# Mutating a nanobody against an archaeal HK97 gp10 family protein

The starting design was a 122-residue nanobody (VHH) that sat across a strand and neighboring loops of the HK97 gp10 family phage protein from a Thermoprotei archaeon. All structures and binding outcomes here were computed from models of the complex, and none was measured.

Target sequence: MIKLYRKLGRIALKEFSDIVVDVEYREDRLRIHIVDGSFLDVWFSLTIKGKYAYHWERRFINGTVYRWDNARHEKWRSIGTYPHHFHEGTREKVKPFYAAKSPEDNFRKVLKYIRNYLSSRK

Starting nanobody: QVQLQESGGGSVQAGGSLKLSCAASGRTFDFRFMGWFRQAPGQDREFVATIAKNGLAIYADSVKGRFTISRDNAKNTGYLQMNSLKPEDTAVYYCAARVGRGGNIGRGYDYWGQGTQVTVSS

In silico complex, binder last:
Amino acid sequence: MIKLYRKLGRIALKEFSDIVVDVEYREDRLRIHIVDGSFLDVWFSLTIKGKYAYHWERRFINGTVYRWDNARHEKWRSIGTYPHHFHEGTREKVKPFYAAKSPEDNFRKVLKYIRNYLSSRK
Amino acid sequence: QVQLQESGGGSVQAGGSLKLSCAASGRTFDFRFMGWFRQAPGQDREFVATIAKNGLAIYADSVKGRFTISRDNAKNTGYLQMNSLKPEDTAVYYCAARVGRGGNIGRGYDYWGQGTQVTVSS
Repeated sequence: MIKLYRKLGRIALKEFSDIVVDVEYREDRLRIHIVDGSFLDVWFSLTIKGKYAYHWERRFINGTVYRWDNARHEKWRSIGTYPHHFHEGTREKVKPFYAAKSPEDNFRKVLKYIRNYLSSRK
Repeated sequence: QVQLQESGGGSVQAGGSLKLSCAASGRTFDFRFMGWFRQAPGQDREFVATIAKNGLAIYADSVKGRFTISRDNAKNTGYLQMNSLKPEDTAVYYCAARVGRGGNIGRGYDYWGQGTQVTVSS
């Protein structure tokens, strides 16, 4: 697992150097520090093959959380991409997540979402 | 070492404009990021704007459309143009800069200025 987190950290620093300030390799996860003071936590299960979570923490900024995960909760079974799903801004607002085949590409999808969100003209 | 010095702060009436400068000394101004943060009395420091080496500018929602960040590498100086100022913009404004790639634990920015006061009266 540490080799994957190191590879993702290198992707963040090289390909997303415009929004990523630093990476932090924690004992059980990778933390990506974003230019606005928010962070993205990346976690892969050591015991359940293929289980993951991408958690973008913004509660101290504006009360919001963005989370991409594949936890098998019954209330999300009707989502077309089940078990993959995306919590957009709150835990209750759930959308499909069209996960890629590789963790590297999923990570890129998540960071592209964050870049687009932060650079939005709205 | 690098030192960051803010200037251009002061008092203006609501609707007014100010231009902050951040002069870097001690080395070439080739930071991955130069950014601005602010802190009002009794509050946590909050993100205002950052500009990456590739020119991508990211703004806090509260200042979008009113503030413009820029940098002039020939002068080793970054700027924050603040238009349509509001009383809630009153704060000490800090320049911050990120030089290297990550891997070290920290707050994400390597250097901080001493701050310049901006006061917007109604």

Numbering runs sequentially along each chain and follows no antibody scheme.

The nanobody gathered around the target's D18–D22 stretch and the nearby V35. In CDR1, R32 hydrogen-bonded to the backbone of target V20 and V21, while F33 covered target D18 through V21 and V35. In CDR2, T50 met target V35, A52 and L56 lay against target D18, and I58 reached target I19, V35 and L118.

In CDR3, R98 rested on target V21, bonded to its backbone and formed a salt bridge with target D22. The backbone of binder G103 also bonded to D22, and binder Y109 bonded to the backbone of target V35. From the framework, F47 contacted target V35 and D36, and K64 bonded to the backbone of target S120.

## Trial 1: A57L

With A57L installed, the nanobody was predicted to be a far weaker binder than the starting design. This CDR2 alanine had no lasting contact with the target, yet the leucine variant could not be placed reliably. The contacts do not explain the loss, though a larger side chain might have disturbed the loop carrying binder L56 and I58.

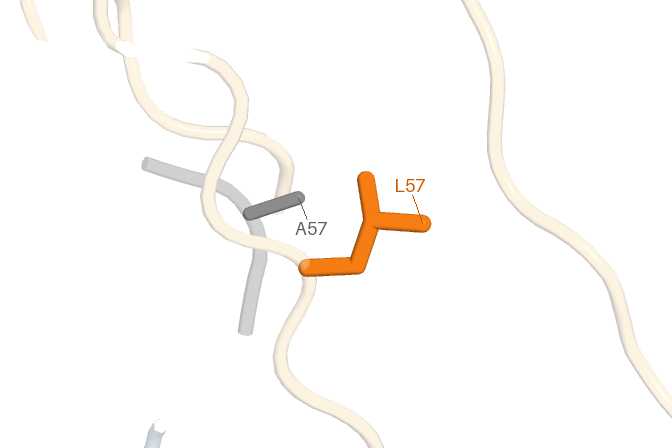
A57L, with no target residue near enough to draw; close-ups show the old side chain in gray, the new one in orange and target residues in blue. Dashes in these pictures mark polar contacts in a single prediction; the description keeps to bonds found in a majority of the models.

## Trial 2: I58Q/R98Y/G102Y/G108P

I58Q/R98Y/G102Y/G108P gave a large predicted loss of affinity and no dependable pose. Glutamine put a polar group where CDR2's I58 had met target I19, V35 and L118, and tyrosine removed the charge that paired CDR3's R98 with target D22. The two CDR3 glycines had only brushed the target, but replacing them could have restricted the loop. No single mutation could be blamed.

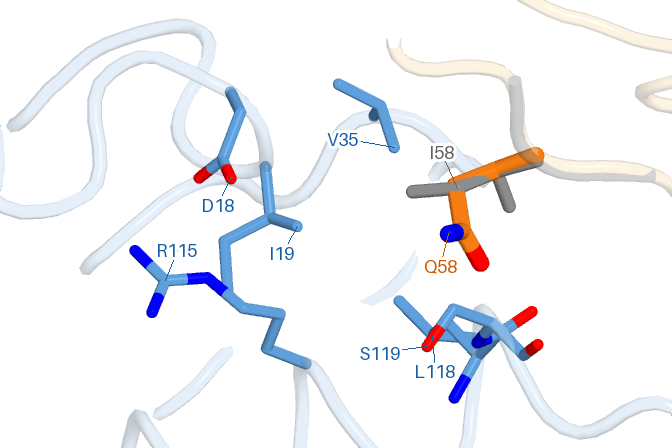
I58Q laid onto the earlier pose, with target D18, I19, V35, R115, L118 and S119.

## Trial 3: R32T/L56I/G102P/G108A

In silico, the affinity of R32T/L56I/G102P/G108A fell far below that of the starting design, and its placement was uncertain. Threonine is much shorter than CDR1's R32, which had reached the backbone of target V20 and V21. Isoleucine changed the shape of the CDR2 side chain against target D18, and both lightly contacting CDR3 glycines were again replaced. Any of these could have contributed.

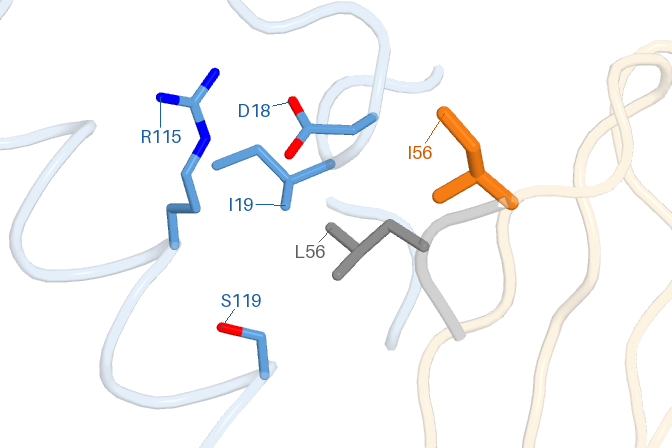
L56I with target D18, I19, R115 and S119.

## Trial 4: T50I

The affinity of T50I was estimated to be much lower than that of the starting design. T50 in CDR2 had rested on target V35, and the variant had no credible bound pose. Isoleucine looks like a natural partner for valine, but it is larger than threonine and lacks the hydroxyl. The space may have been too tight, or the hydroxyl may have supported the nanobody's own structure.

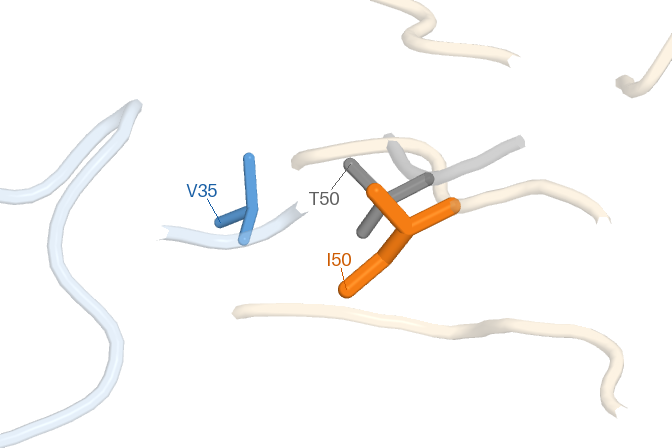
T50I beside target V35.

## Trial 5: I58F

Next came I58F, and predicted affinity worsened. The CDR2 isoleucine had fitted against target I19, V35 and L118, whereas the phenylalanine variant could not be positioned with confidence. Both side chains are hydrophobic, so shape was the likelier problem, since a flat, rigid ring may fit poorly among branched aliphatic groups.

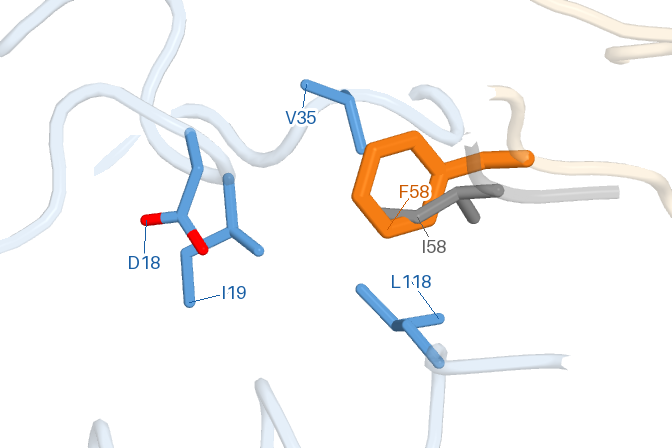
I58F with target D18, I19, V35 and L118.

## Trial 6: R98M

For R98M, the affinity prediction went up, making it the best design so far. At this CDR3 position, methionine kept the contact with target V21 but gave up arginine's backbone hydrogen bond and its salt bridge with target D22. A flexible, nonpolar side chain plausibly suited the valine without the cost of stripping water from a charge.

Other contacts changed too. Binder N54 gained a hydrogen bond to target D18, binder Y59 made a backbone-to-backbone bond with target L118, and binder D61 formed a salt bridge with target R58. Binder F33 left target V20, binder F47 left target V35, and binder G103 lost its bond to target D22. The gain may therefore have reflected the whole readjustment.

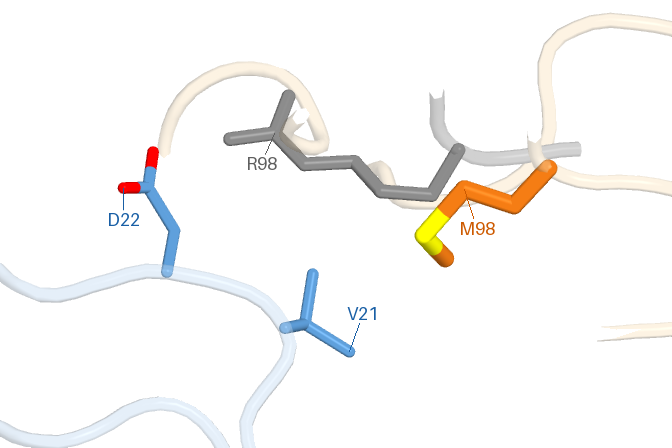
R98M with target V21 and D22.

## Trial 7: G103D

Adding G103D was predicted to make a weaker binder than the R98M design. The CDR3 glycine had grazed target D22, while the aspartate only brushed target L13. Binder N54, Y59 and G65 lost their hydrogen bonds to target D18, L118 and R121, respectively. Repulsion from target D22 was possible, as was a loop that needed glycine's small size and flexibility.

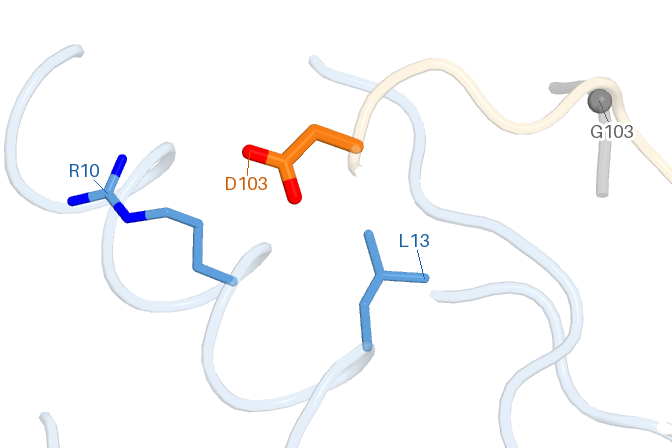
G103D, with the old binder laid onto the new pose, near target R10 and L13.

## Trial 8: Y109E

Y109E brought a steep drop in predicted affinity and left no reliable pose. In the best design so far, this CDR3 tyrosine made only slight contact with target V35, so lost contact alone hardly explained the result. Glutamate may have been costly because it replaced an aromatic ring with a charge beside a nonpolar surface.

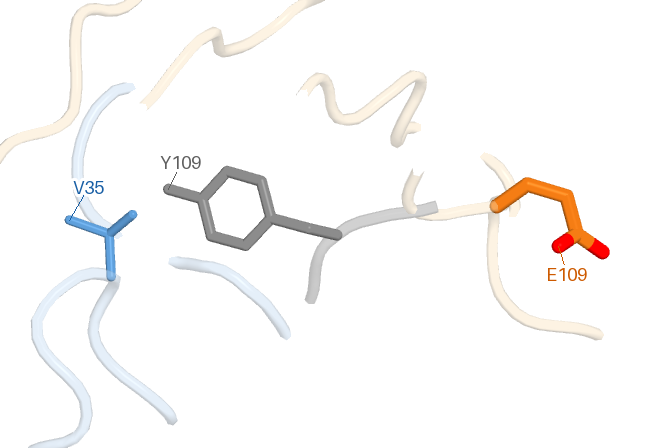
Y109E laid onto the earlier pose, beside target V35.

## Trial 9: F33G/G100N/N104T/I105N

In the model, F33G/G100N/N104T/I105N improved on the affinity of the R98M design, and all four mutations were carried forward. In CDR1, F33 had covered target D18, I19 and V35, where glycine made no lasting contact. In CDR3, position 100 stayed clear of the target, and N104T gave up a light touch on target D22. Position 105 traded isoleucine's contact with target H33 for an asparagine that lay against target E24 and bonded to the backbone of target Y25.

The pose shifted. Binder F47 returned to target V35, the backbone of binder G106 bonded to target D22, and binder Y109 settled on target V21. The bonds that binder N54, Y59 and D61 had gained with R98M disappeared. Removing the ring at position 33 may have allowed a different seating, but none of these mutations was tested alone.

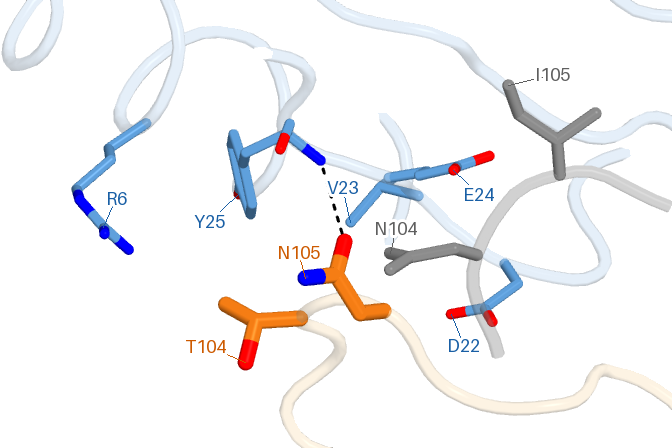
I105N and N104T, with the old binder laid onto the new pose, near target R6, D22, V23, E24 and Y25.

## Trial 10: I58G

The I58G variant's affinity was estimated to be far below that of the best design so far. Glycine removed the CDR2 side chain that still met target I19, V35 and L118, and no convincing pose remained. Taken with I58F, this suggested that the site needed filling by a hydrophobic group of about isoleucine's size and shape.

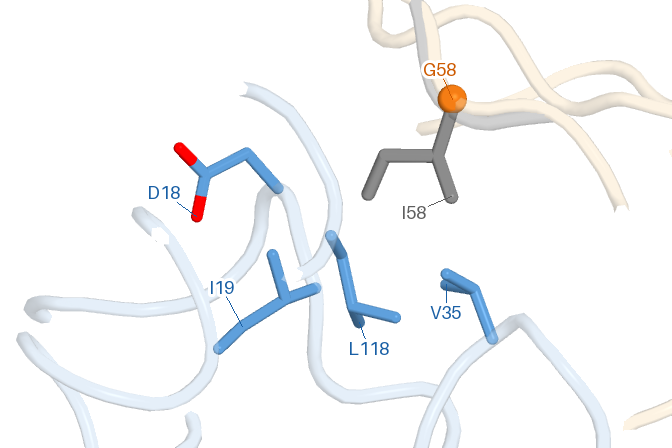
I58G laid onto the earlier pose, with target D18, I19, V35 and L118.

## Trial 11: Y109D

With Y109D, predicted affinity worsened sharply and the placement became uncertain. By now the CDR3 tyrosine lay on target V21 and hydrogen-bonded to the backbone of target V35. Aspartate is short and charged, so it probably could neither cover the valine nor reach the same backbone group. Both acids had now fared badly here, in different backgrounds.

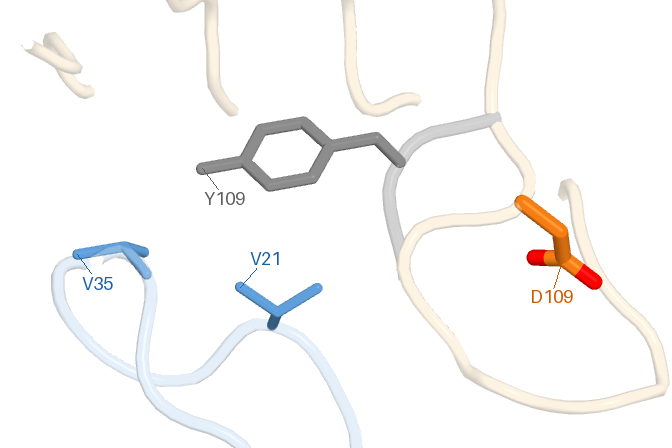
Y109D laid onto the earlier pose, with target V21 and V35.

## Trial 12: G108S

For G108S, computed affinity rose, and this became the best design so far. The CDR3 glycine had skimmed target V21 and D22, and serine skimmed only V21. Meanwhile, binder R107 came to rest on target H33, and binder I58 lost contact with target V35. Since serine added no direct contact, the benefit may have been indirect, perhaps through steadying the loop and positioning its neighbor.

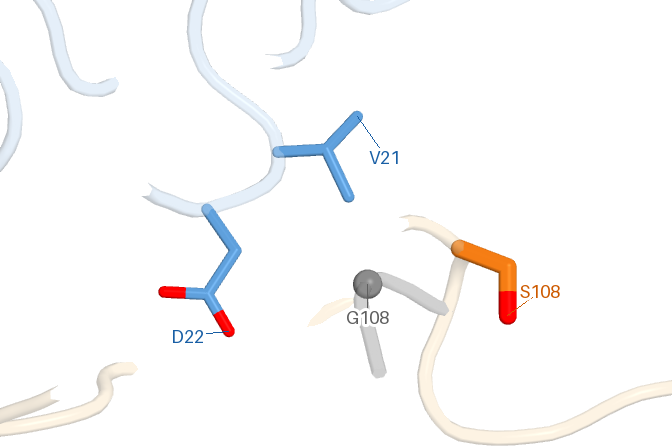
G108S with target V21 and D22.

## Trial 13: M98A

With M98A installed, the nanobody was expected to bind far more weakly than the G108S design. The CDR3 methionine had spanned target V21 and V35, and the alanine variant had no trustworthy pose. Arginine and methionine both offer a long chain to lay against valine, whereas alanine probably left a gap. Being nonpolar was apparently not enough without reach.

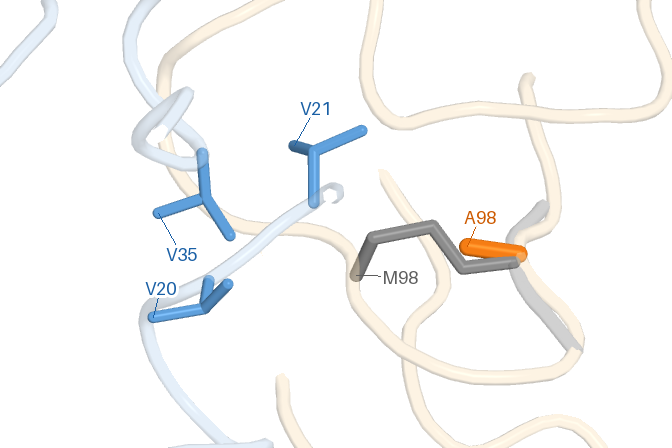
M98A laid onto the earlier pose, with target V20, V21 and V35.

## Trial 14: R107A

R107A led to a large loss of predicted affinity. The CDR3 arginine had lain against target H33, while the alanine contacted target F60 in a different pose altogether. Arginine's long chain and flat guanidinium group can lie along a histidine ring, and that contact may have helped hold the nanobody's orientation.

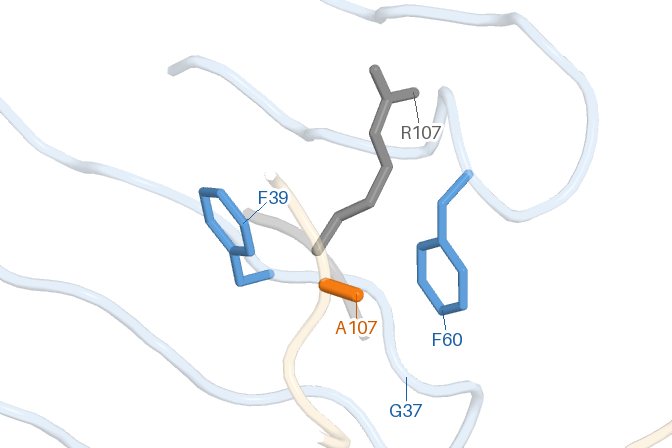
R107A, with the old binder laid onto the new pose, near target G37, F39 and F60.

## Trial 15: G103R

In silico, the G103R variant's affinity declined steeply relative to the best design so far. The CDR3 glycine had just touched target D22, but arginine formed no salt bridge there and only grazed target R31. The pose shifted, and binder T104 lost its contact with target Y25. With both charges now unfavorable at position 103, a need for glycine's compactness or backbone freedom was the simpler inference.

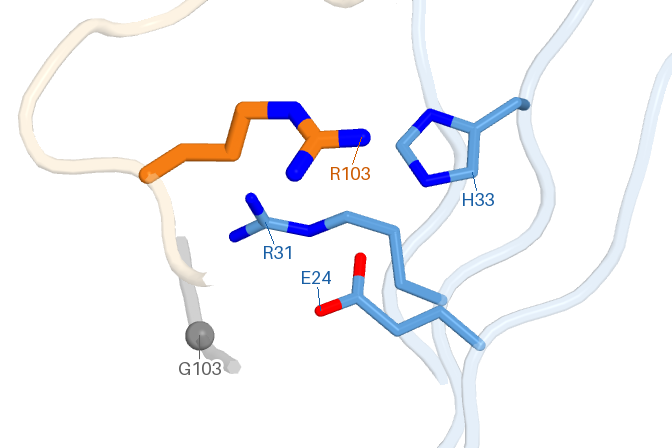
G103R, with the old binder laid onto the new pose, near target E24, R31 and H33.

## Trial 16: R32H

The affinity of R32H was estimated to be much lower than that of the G108S design, with no well-defined pose. R32 in CDR1 had hydrogen-bonded to the backbone of target S17, V20 and V21. Arginine can donate to several carbonyls at once, and histidine, being shorter and usually neutral, probably could not reproduce that arrangement.

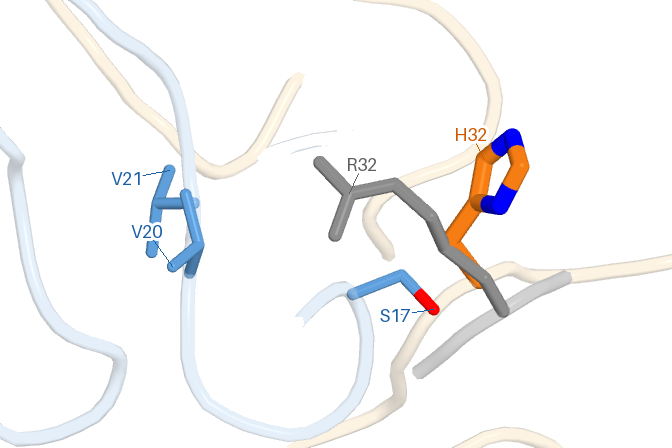
R32H laid onto the earlier pose, with target S17, V20 and V21.

## Trial 17: A52Y

After A52Y, predicted affinity worsened greatly. The CDR2 alanine had sat directly against target D18, and the tyrosine variant could not be placed reliably. Where a methyl group already reached the target, a whole ring probably crowded the target's loop.

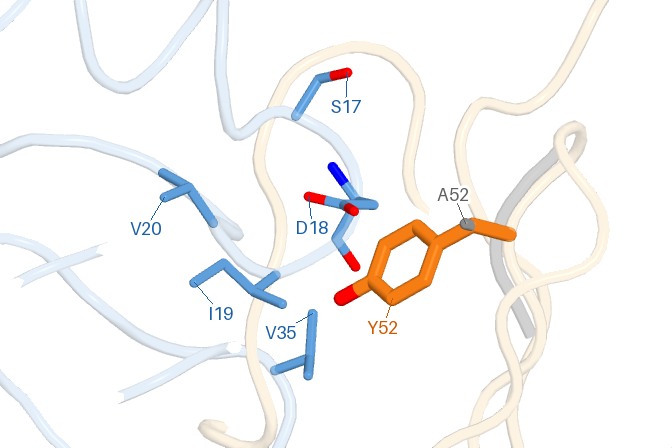
A52Y laid onto the earlier pose, with target S17, D18, I19, V20 and V35.

## Trial 18: G33F/M98D/N105T/G106T

For G33F/M98D/N105T/G106T, the affinity prediction went far down, and no dependable pose emerged. Phenylalanine restored bulk at a CDR1 position that had been clear of the target. In CDR3, aspartate replaced the methionine on target V21 and V35, and threonines replaced N105, which by then only brushed target D22, and G106, whose backbone bonded to it. An acid against valines was a plausible culprit, but the effects could not be separated.

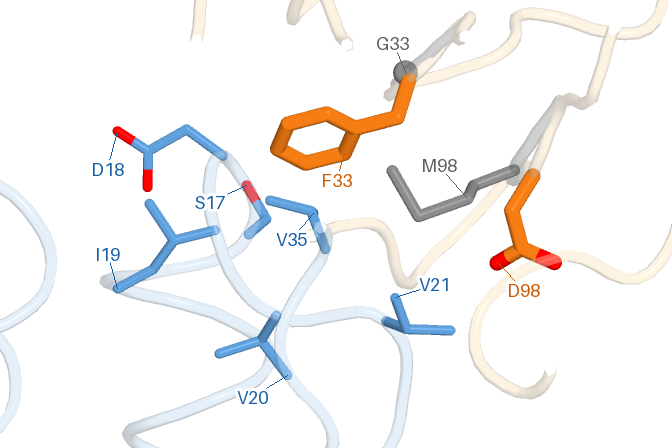
M98D and G33F laid onto the earlier pose, with target S17, D18, I19, V20, V21 and V35.

## The final design and what this target wants

The best design overall came from trial 12 and carried F33G/R98M/G100N/N104T/I105N/G108S. It was predicted to bind far better than the starting design, with a confidently modeled interface.

Final nanobody: QVQLQESGGGSVQAGGSLKLSCAASGRTFDFRGMGWFRQAPGQDREFVATIAKNGLAIYADSVKGRFTISRDNAKNTGYLQMNSLKPEDTAVYYCAAMVNRGGTNGRSYDYWGQGTQVTVSS

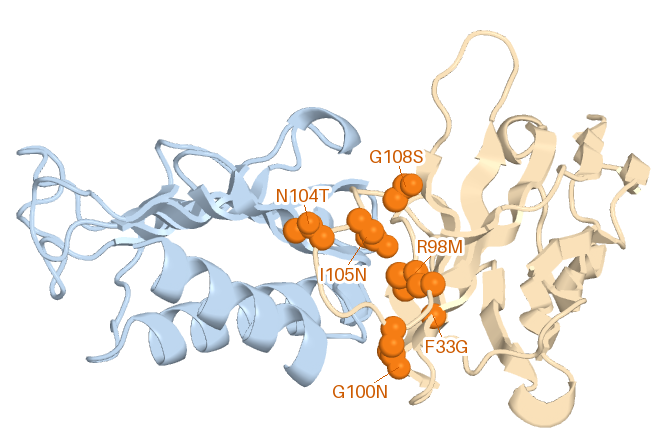
The whole final complex, with the target in pale blue, the binder in pale orange and side chains that differ from the start as orange spheres.

The predictions favored close nonpolar coverage of target V21 and V35. That meant a long, flexible methionine at binder position 98 and an aromatic tyrosine at 109, which also bonded to the V35 backbone. Binder F47 and T50 completed the cover on V35. Nearby, the models preferred a branched isoleucine at binder 58 against target L118 and a small alanine at binder 52 against target D18.

The favored hydrogen bonds largely involved backbone. Binder R32 reached that of target S17, V20 and V21, binder K64 reached that of target S120, and the backbone of binder G106 bonded to target D22. In CDR3, the predictions also favored arginine at 107 against target H33, glycine at 103 and serine at 108. Binder T104 lay on target V23 and Y25, though its own contribution was never isolated.

On the binder, the predictions argued against acids at 109, either charge at 103, shortening the side chains at 32, 58, 98 or 107, and extra bulk at 50, 52, 57 or 58. A salt bridge from position 98 to target D22 was dispensable, and the models preferred a side chain that fitted the valines.